The target is peptidase M15, a member of a family of metal-dependent peptidases. Its site combines a loop segment with a neighboring helical surface, and the binder is a nanobody.

Target sequence: MLNEYSLFYQGAHRVSAHFKIKEFAQKDGRCDKILIDSELVEVLEDVRIHFNAPVIITSGYRTPEYNAKIGGVKNSQHTKGTAADIRVKGVPANKVQQYLKHKYWDRYGIGSYWNFTHIDTREKKARWKK

Starting nanobody: QVQLVESGGGLAKPGGSLRLSCVATGTLSTIAVMGWYRQAPGKDRELVAEITSEGEIDYADSVKGRFTISRDDAKNAVYLQMSDLKSEDTAVYYCNILLAYVVGGRLKFKHYWGQGTRVTVSS

Numbering runs sequentially along each chain and follows no antibody scheme. At the start, the binder's CDR1, CDR2 and framework meet the target mainly between H13 and K20, while CDR3 also reaches the target's helical E39, E42 and E45. All structures and outcomes here are model predictions, plausible but untested. Each variant alters the binder and is compared with the parent sequence, the best design so far.

What happens with E54R in CDR2 and L98F in CDR3? Predicted binding is much weaker. In the parent sequence, E54 hydrogen-bonds to target H18 and L98 rests against target S16. The model cannot place this variant reliably, so charge reversal and added bulk both remain suspects.

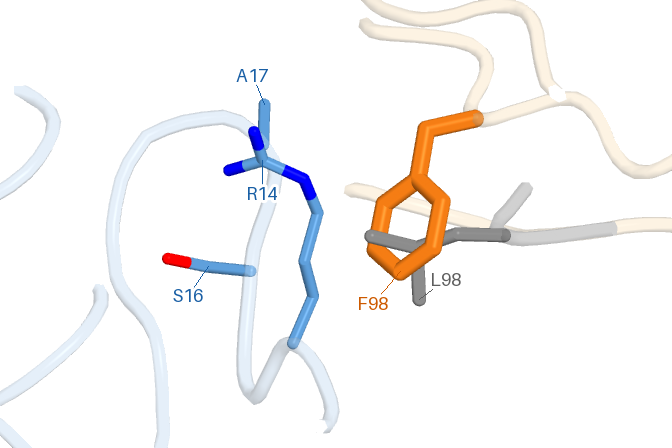
L98F near target R14, S16 and A17, with the old side chain gray, the new one orange and target residues blue. These views use one predicted model apiece and draw its polar contacts as dashes; the text follows the consensus of the predictions, so the two can differ.

How does V33I in CDR1 fare with L98K and F109Y in CDR3? Computed binding goes down sharply, and no dependable pose emerges. Originally, V33 touches target R14, L98 touches target S16, and F109 lies across target S16, A17 and E45. Lysine may bring charge into a poorly hydrated spot, but no substitution is tested alone.

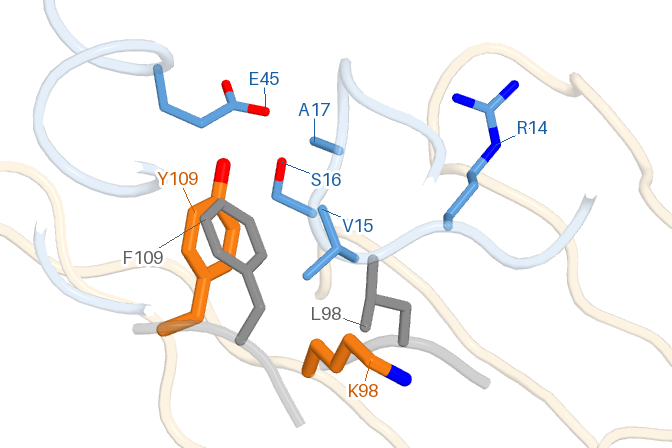
F109Y and L98K beside target R14, S16, A17 and E45.

What if F109Y comes instead with E50N in CDR2 and A100S in CDR3? This combination is predicted to boost binding. Y109 keeps the ring's contacts and adds a hydrogen bond to target E45. N50 gives up glutamate's salt bridges to target R14 and K20, only grazing A12 and R14. Meanwhile, binder T52 and E56 engage R14, and binder L47 meets target A12. Position 100 has no lasting contact before or after. Credit cannot be divided, and all three substitutions enter the parent sequence.

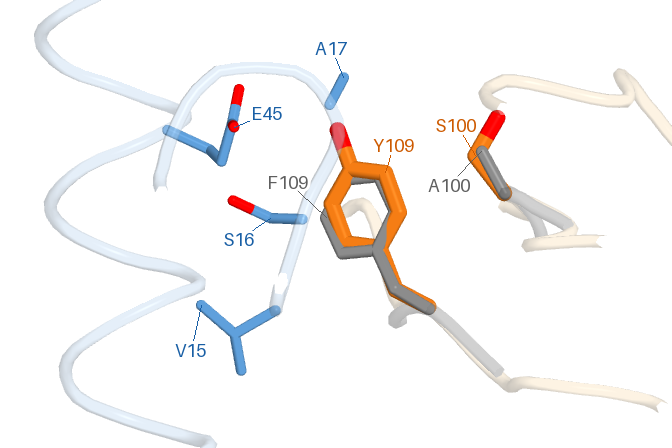
F109Y and A100S, shown with target V15, S16, A17 and E45.

What follows from N50E and T52F in CDR2, with H111D in CDR3? The variant is far less likely to bind, by the model, and its position is uncertain. Phenylalanine may crowd target R14, which T52 touches and N50 skims. The parent's H111 hydrogen-bonds to that arginine's backbone, so all three substitutions fall around one target residue.

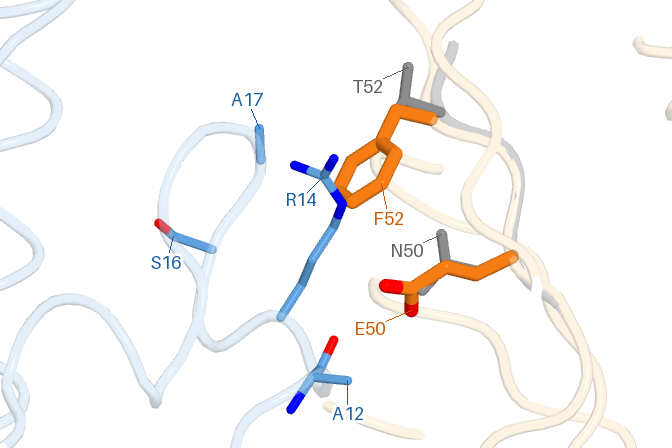
T52F and N50E laid onto the earlier pose, near target A12, R14 and S16.

How does the model judge E54W and E56V in CDR2, together with L98I? They are computed to be highly unfavorable, with no trustworthy pose. The first two remove the carboxylates that hydrogen-bond to target H18 and pair with target R14, a plausible cost. Isoleucine also changes the shape presented to target S16.

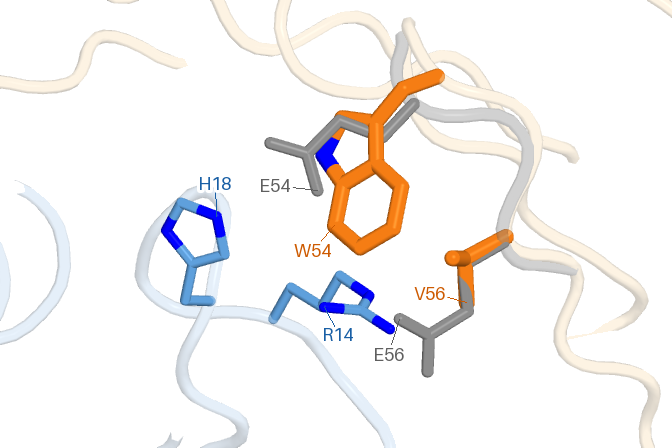
E54W and E56V overlaid on the earlier pose, beside target R14 and H18.

What about D58E in CDR2 with Y109N? Predicted binding is far weaker. In the parent sequence, D58 forms salt bridges with target R14 and K20, and Y109 covers target S16, A17 and E45. Glutamate lengthens the acid and asparagine removes the ring, but without a reliable pose neither can be singled out.

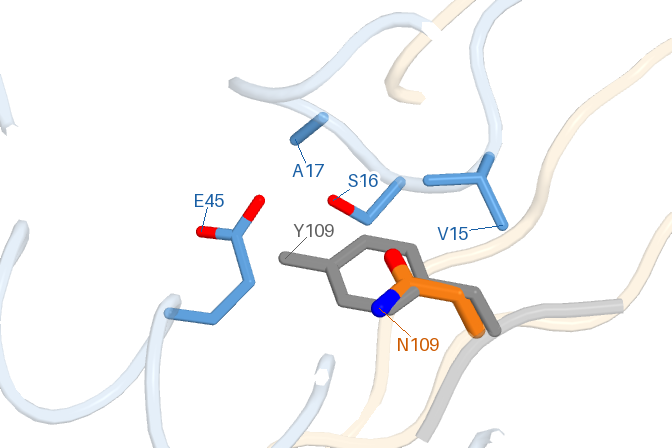
Y109N with target V15, S16, A17 and E45.

What does Y101R in CDR3 do alone? Computed binding goes up. Neither side chain touches the target consistently, and binder K108 even loses its salt bridge to target E42, so the contacts do not explain the gain. R101 is carried forward.

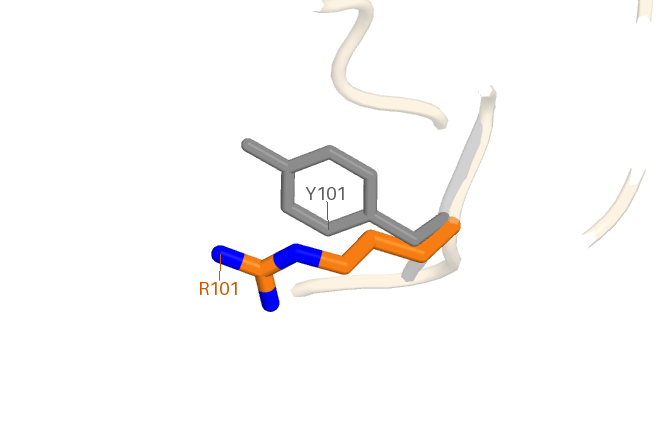
Y101R, with no target residue near enough to be drawn.

And L98F by itself? It is predicted to diminish binding greatly. Leucine touches target S16, whereas phenylalanine spreads across R14, V15 and S16. Binder V33 gains contact with target A17, but binder H111 loses its hydrogen bond to the R14 backbone. The ring may be too bulky here, disturbing its neighbors even as it touches more of the target.

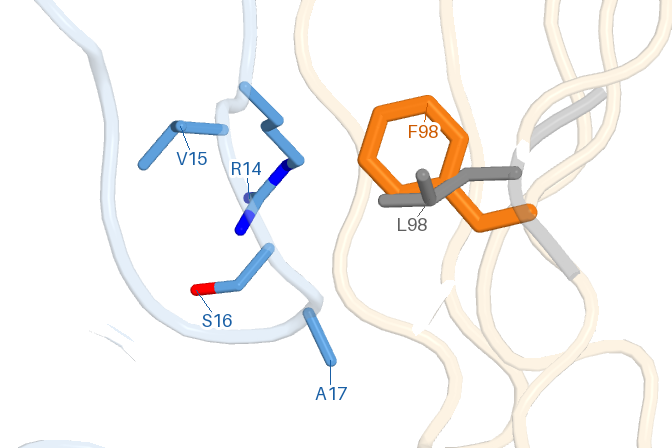
L98F against target R14, V15, S16 and A17.

What comes of K108R and H111D, both in CDR3? Predicted binding is stronger. K108 merely touches target E42, while arginine also forms a salt bridge with it, as suits its broad, positively charged tip. D111 hydrogen-bonds to target H13, replacing histidine's bond to the R14 backbone, and binder R106 gains contact with target Y104. Both substitutions join the parent sequence. Their shares are unknown, but H111D evidently need not be harmful, despite its earlier appearance beside N50E and T52F.

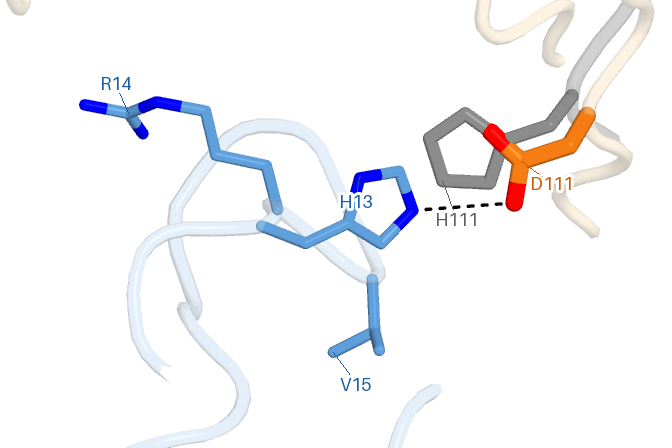
H111D beside target H13, R14 and V15.

How do N50L in CDR2 and R106I and D111T in CDR3 perform? By the model, this variant is much less likely to bind, and it finds no convincing placement. Isoleucine cannot reproduce R106's salt bridge to target E42 or its hydrogen bond to target Y108. Threonine may also disrupt the bond to target H13, while leucine replaces an asparagine that hardly contacts the target.

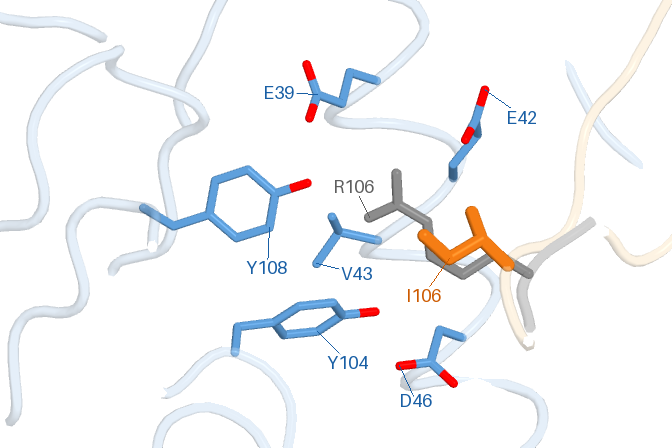
R106I laid onto the earlier pose, among target E42, D46, Y104 and Y108.

What is the effect of D58H, Y109D and D111K? Computed binding drops steeply, leaving the pose unresolved. Electrostatics offers a possible reason: histidine removes the acid paired with target R14 and K20, and aspartate puts negative charge where the ring meets target E45. Lysine reverses the charge facing target H13.

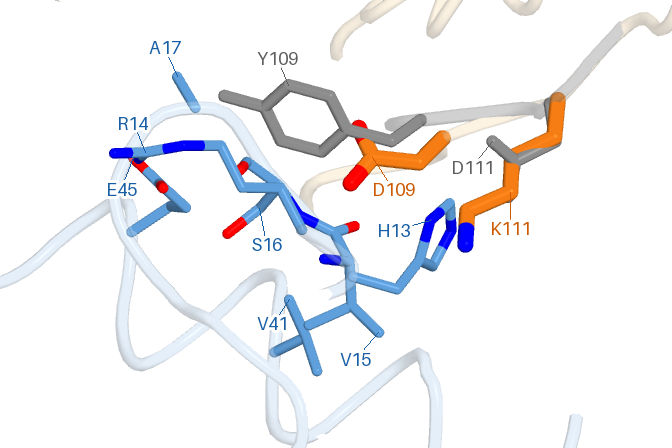
Y109D and D111K overlaid on the earlier pose, near target H13, R14 and E45.

Where do L98I and Y109Q lead? The pair is computed to be strongly unfavorable. I98 still touches target S16. Q109 also keeps S16, touches target E42 and makes hydrogen bonds involving backbone atoms with target V15 and E42, but it leaves A17 and E45. Binder R106 loses its salt bridge to E42, and framework Y37 its hydrogen bond to target H13. The new polar contacts apparently do not compensate.

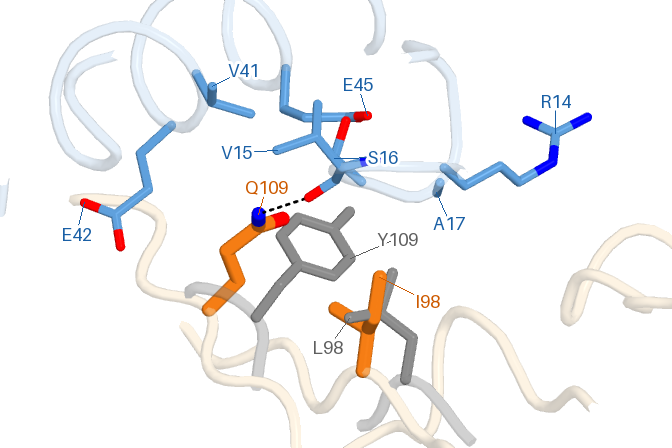
Y109Q and L98I with target V15, S16, A17, E42 and E45.

What happens when D58V, L98R and Y109F are combined? They are predicted to diminish binding severely, and the model offers no secure pose. Valine cannot form salt bridges with target R14 and K20, and arginine puts bulk and charge beside target S16. Phenylalanine already covers target S16, A17 and E45 in the starting design, making it the less likely culprit.

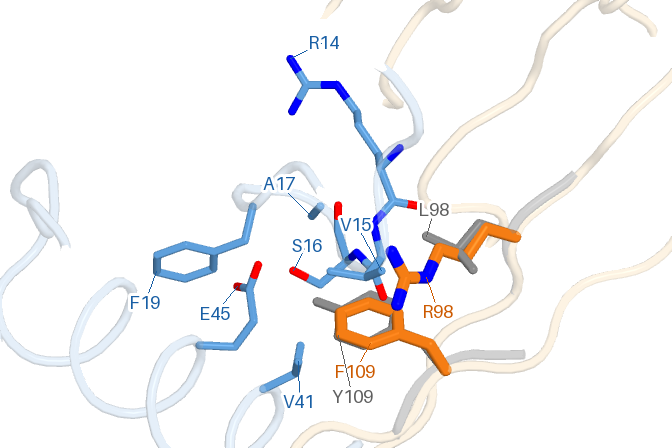
L98R and Y109F laid onto the earlier pose, near target R14, S16, A17 and E45.

How does D58E fare alongside L107F in CDR3? Predicted binding is weaker. E58 keeps the salt bridge to target K20 but loses the one to R14, and binder E54 loses its hydrogen bond to target H18. F107 rests on target I49, as leucine does. The longer acid may fit less well between the basic residues.

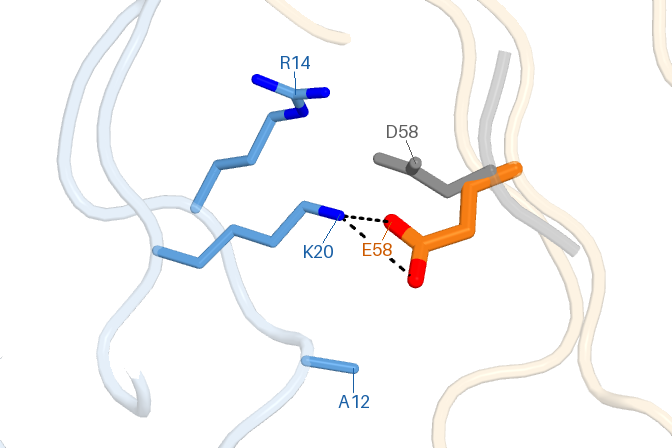
D58E near target A12, R14 and K20.

What does Y109L do on its own? Computed binding goes down a long way. Leucine leaves target S16, A17 and E45 for E42, which it touches and hydrogen-bonds through its backbone. Binder R106 loses its packing against E42, and binder Y37 its hydrogen bond to target H13. This suggests that the position needs a flat ring, and that hydrophobicity alone is insufficient.

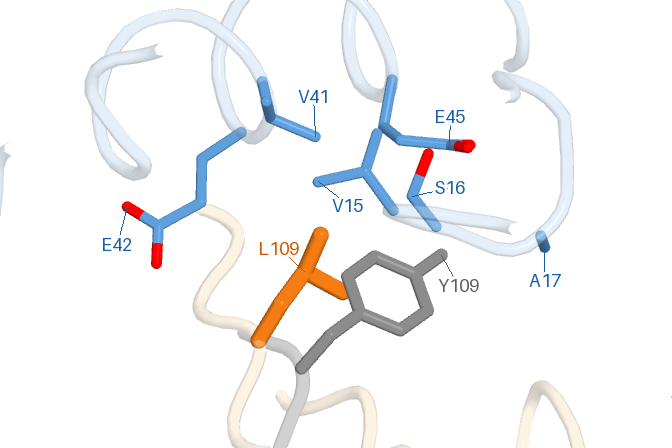
Y109L with target S16, A17, E42 and E45.

And L107F alone? Predicted binding is essentially unchanged, and the parent sequence stays. Either nonpolar side chain lies against target I49. This points to D58E as the source of the loss when the two are paired.

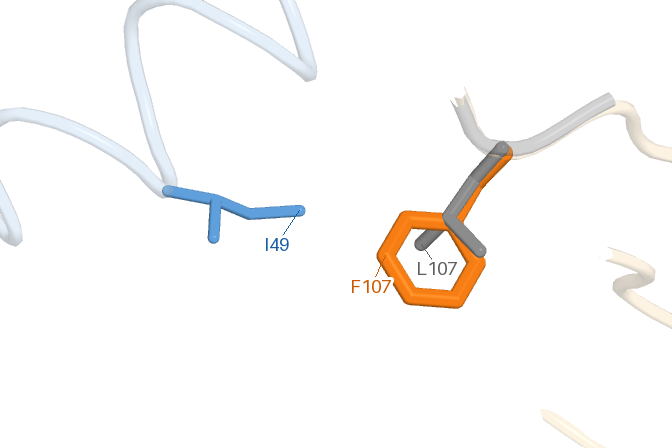
L107F beside target I49.

The best design carries E50N, A100S, Y101R, K108R, F109Y and H111D. Its predicted binding is much stronger than the starting nanobody's, and its interface is modelled with confidence.

Final sequence: QVQLVESGGGLAKPGGSLRLSCVATGTLSTIAVMGWYRQAPGKDRELVANITSEGEIDYADSVKGRFTISRDDAKNAVYLQMSDLKSEDTAVYYCNILLSRVVGGRLRYKDYWGQGTRVTVSS

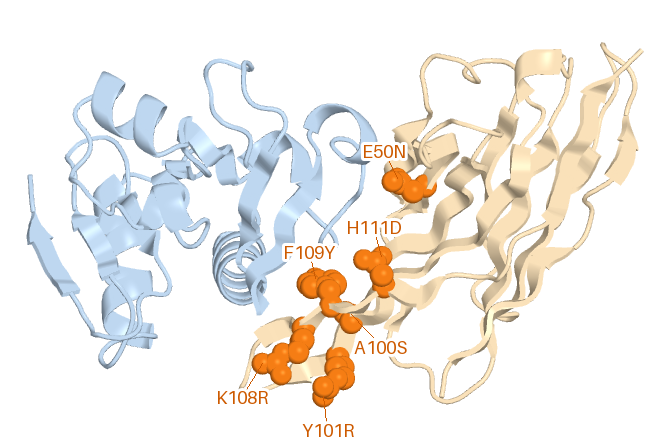
The final complex, with the target pale blue, the binder pale orange and side chains that differ from the start as orange spheres.

Against this target, the predictions favor acids facing the loop and arginines facing the acidic helix. Binder E56 and D58 pair with target R14, and D58 also with K20, where aspartate appears preferable to glutamate. Binder E54 hydrogen-bonds to target H18, and binder Y37 and D111 to target H13. On the helix, binder R106 and R108 pair with target E42. Most of these roles are inferred from contacts and combined substitutions.

Between these charged regions, the model favors leucine at binder position 98, against target S16, and an aromatic ring at 109, across target S16, A17 and E45. Binder position 107 accepts leucine or phenylalanine against target I49, and arginine is favored over tyrosine at 101 for reasons the contacts leave open. The predictions argue against enlarging L98 to phenylalanine, removing the ring at 109, or stripping charge from the residues that form the salt bridges.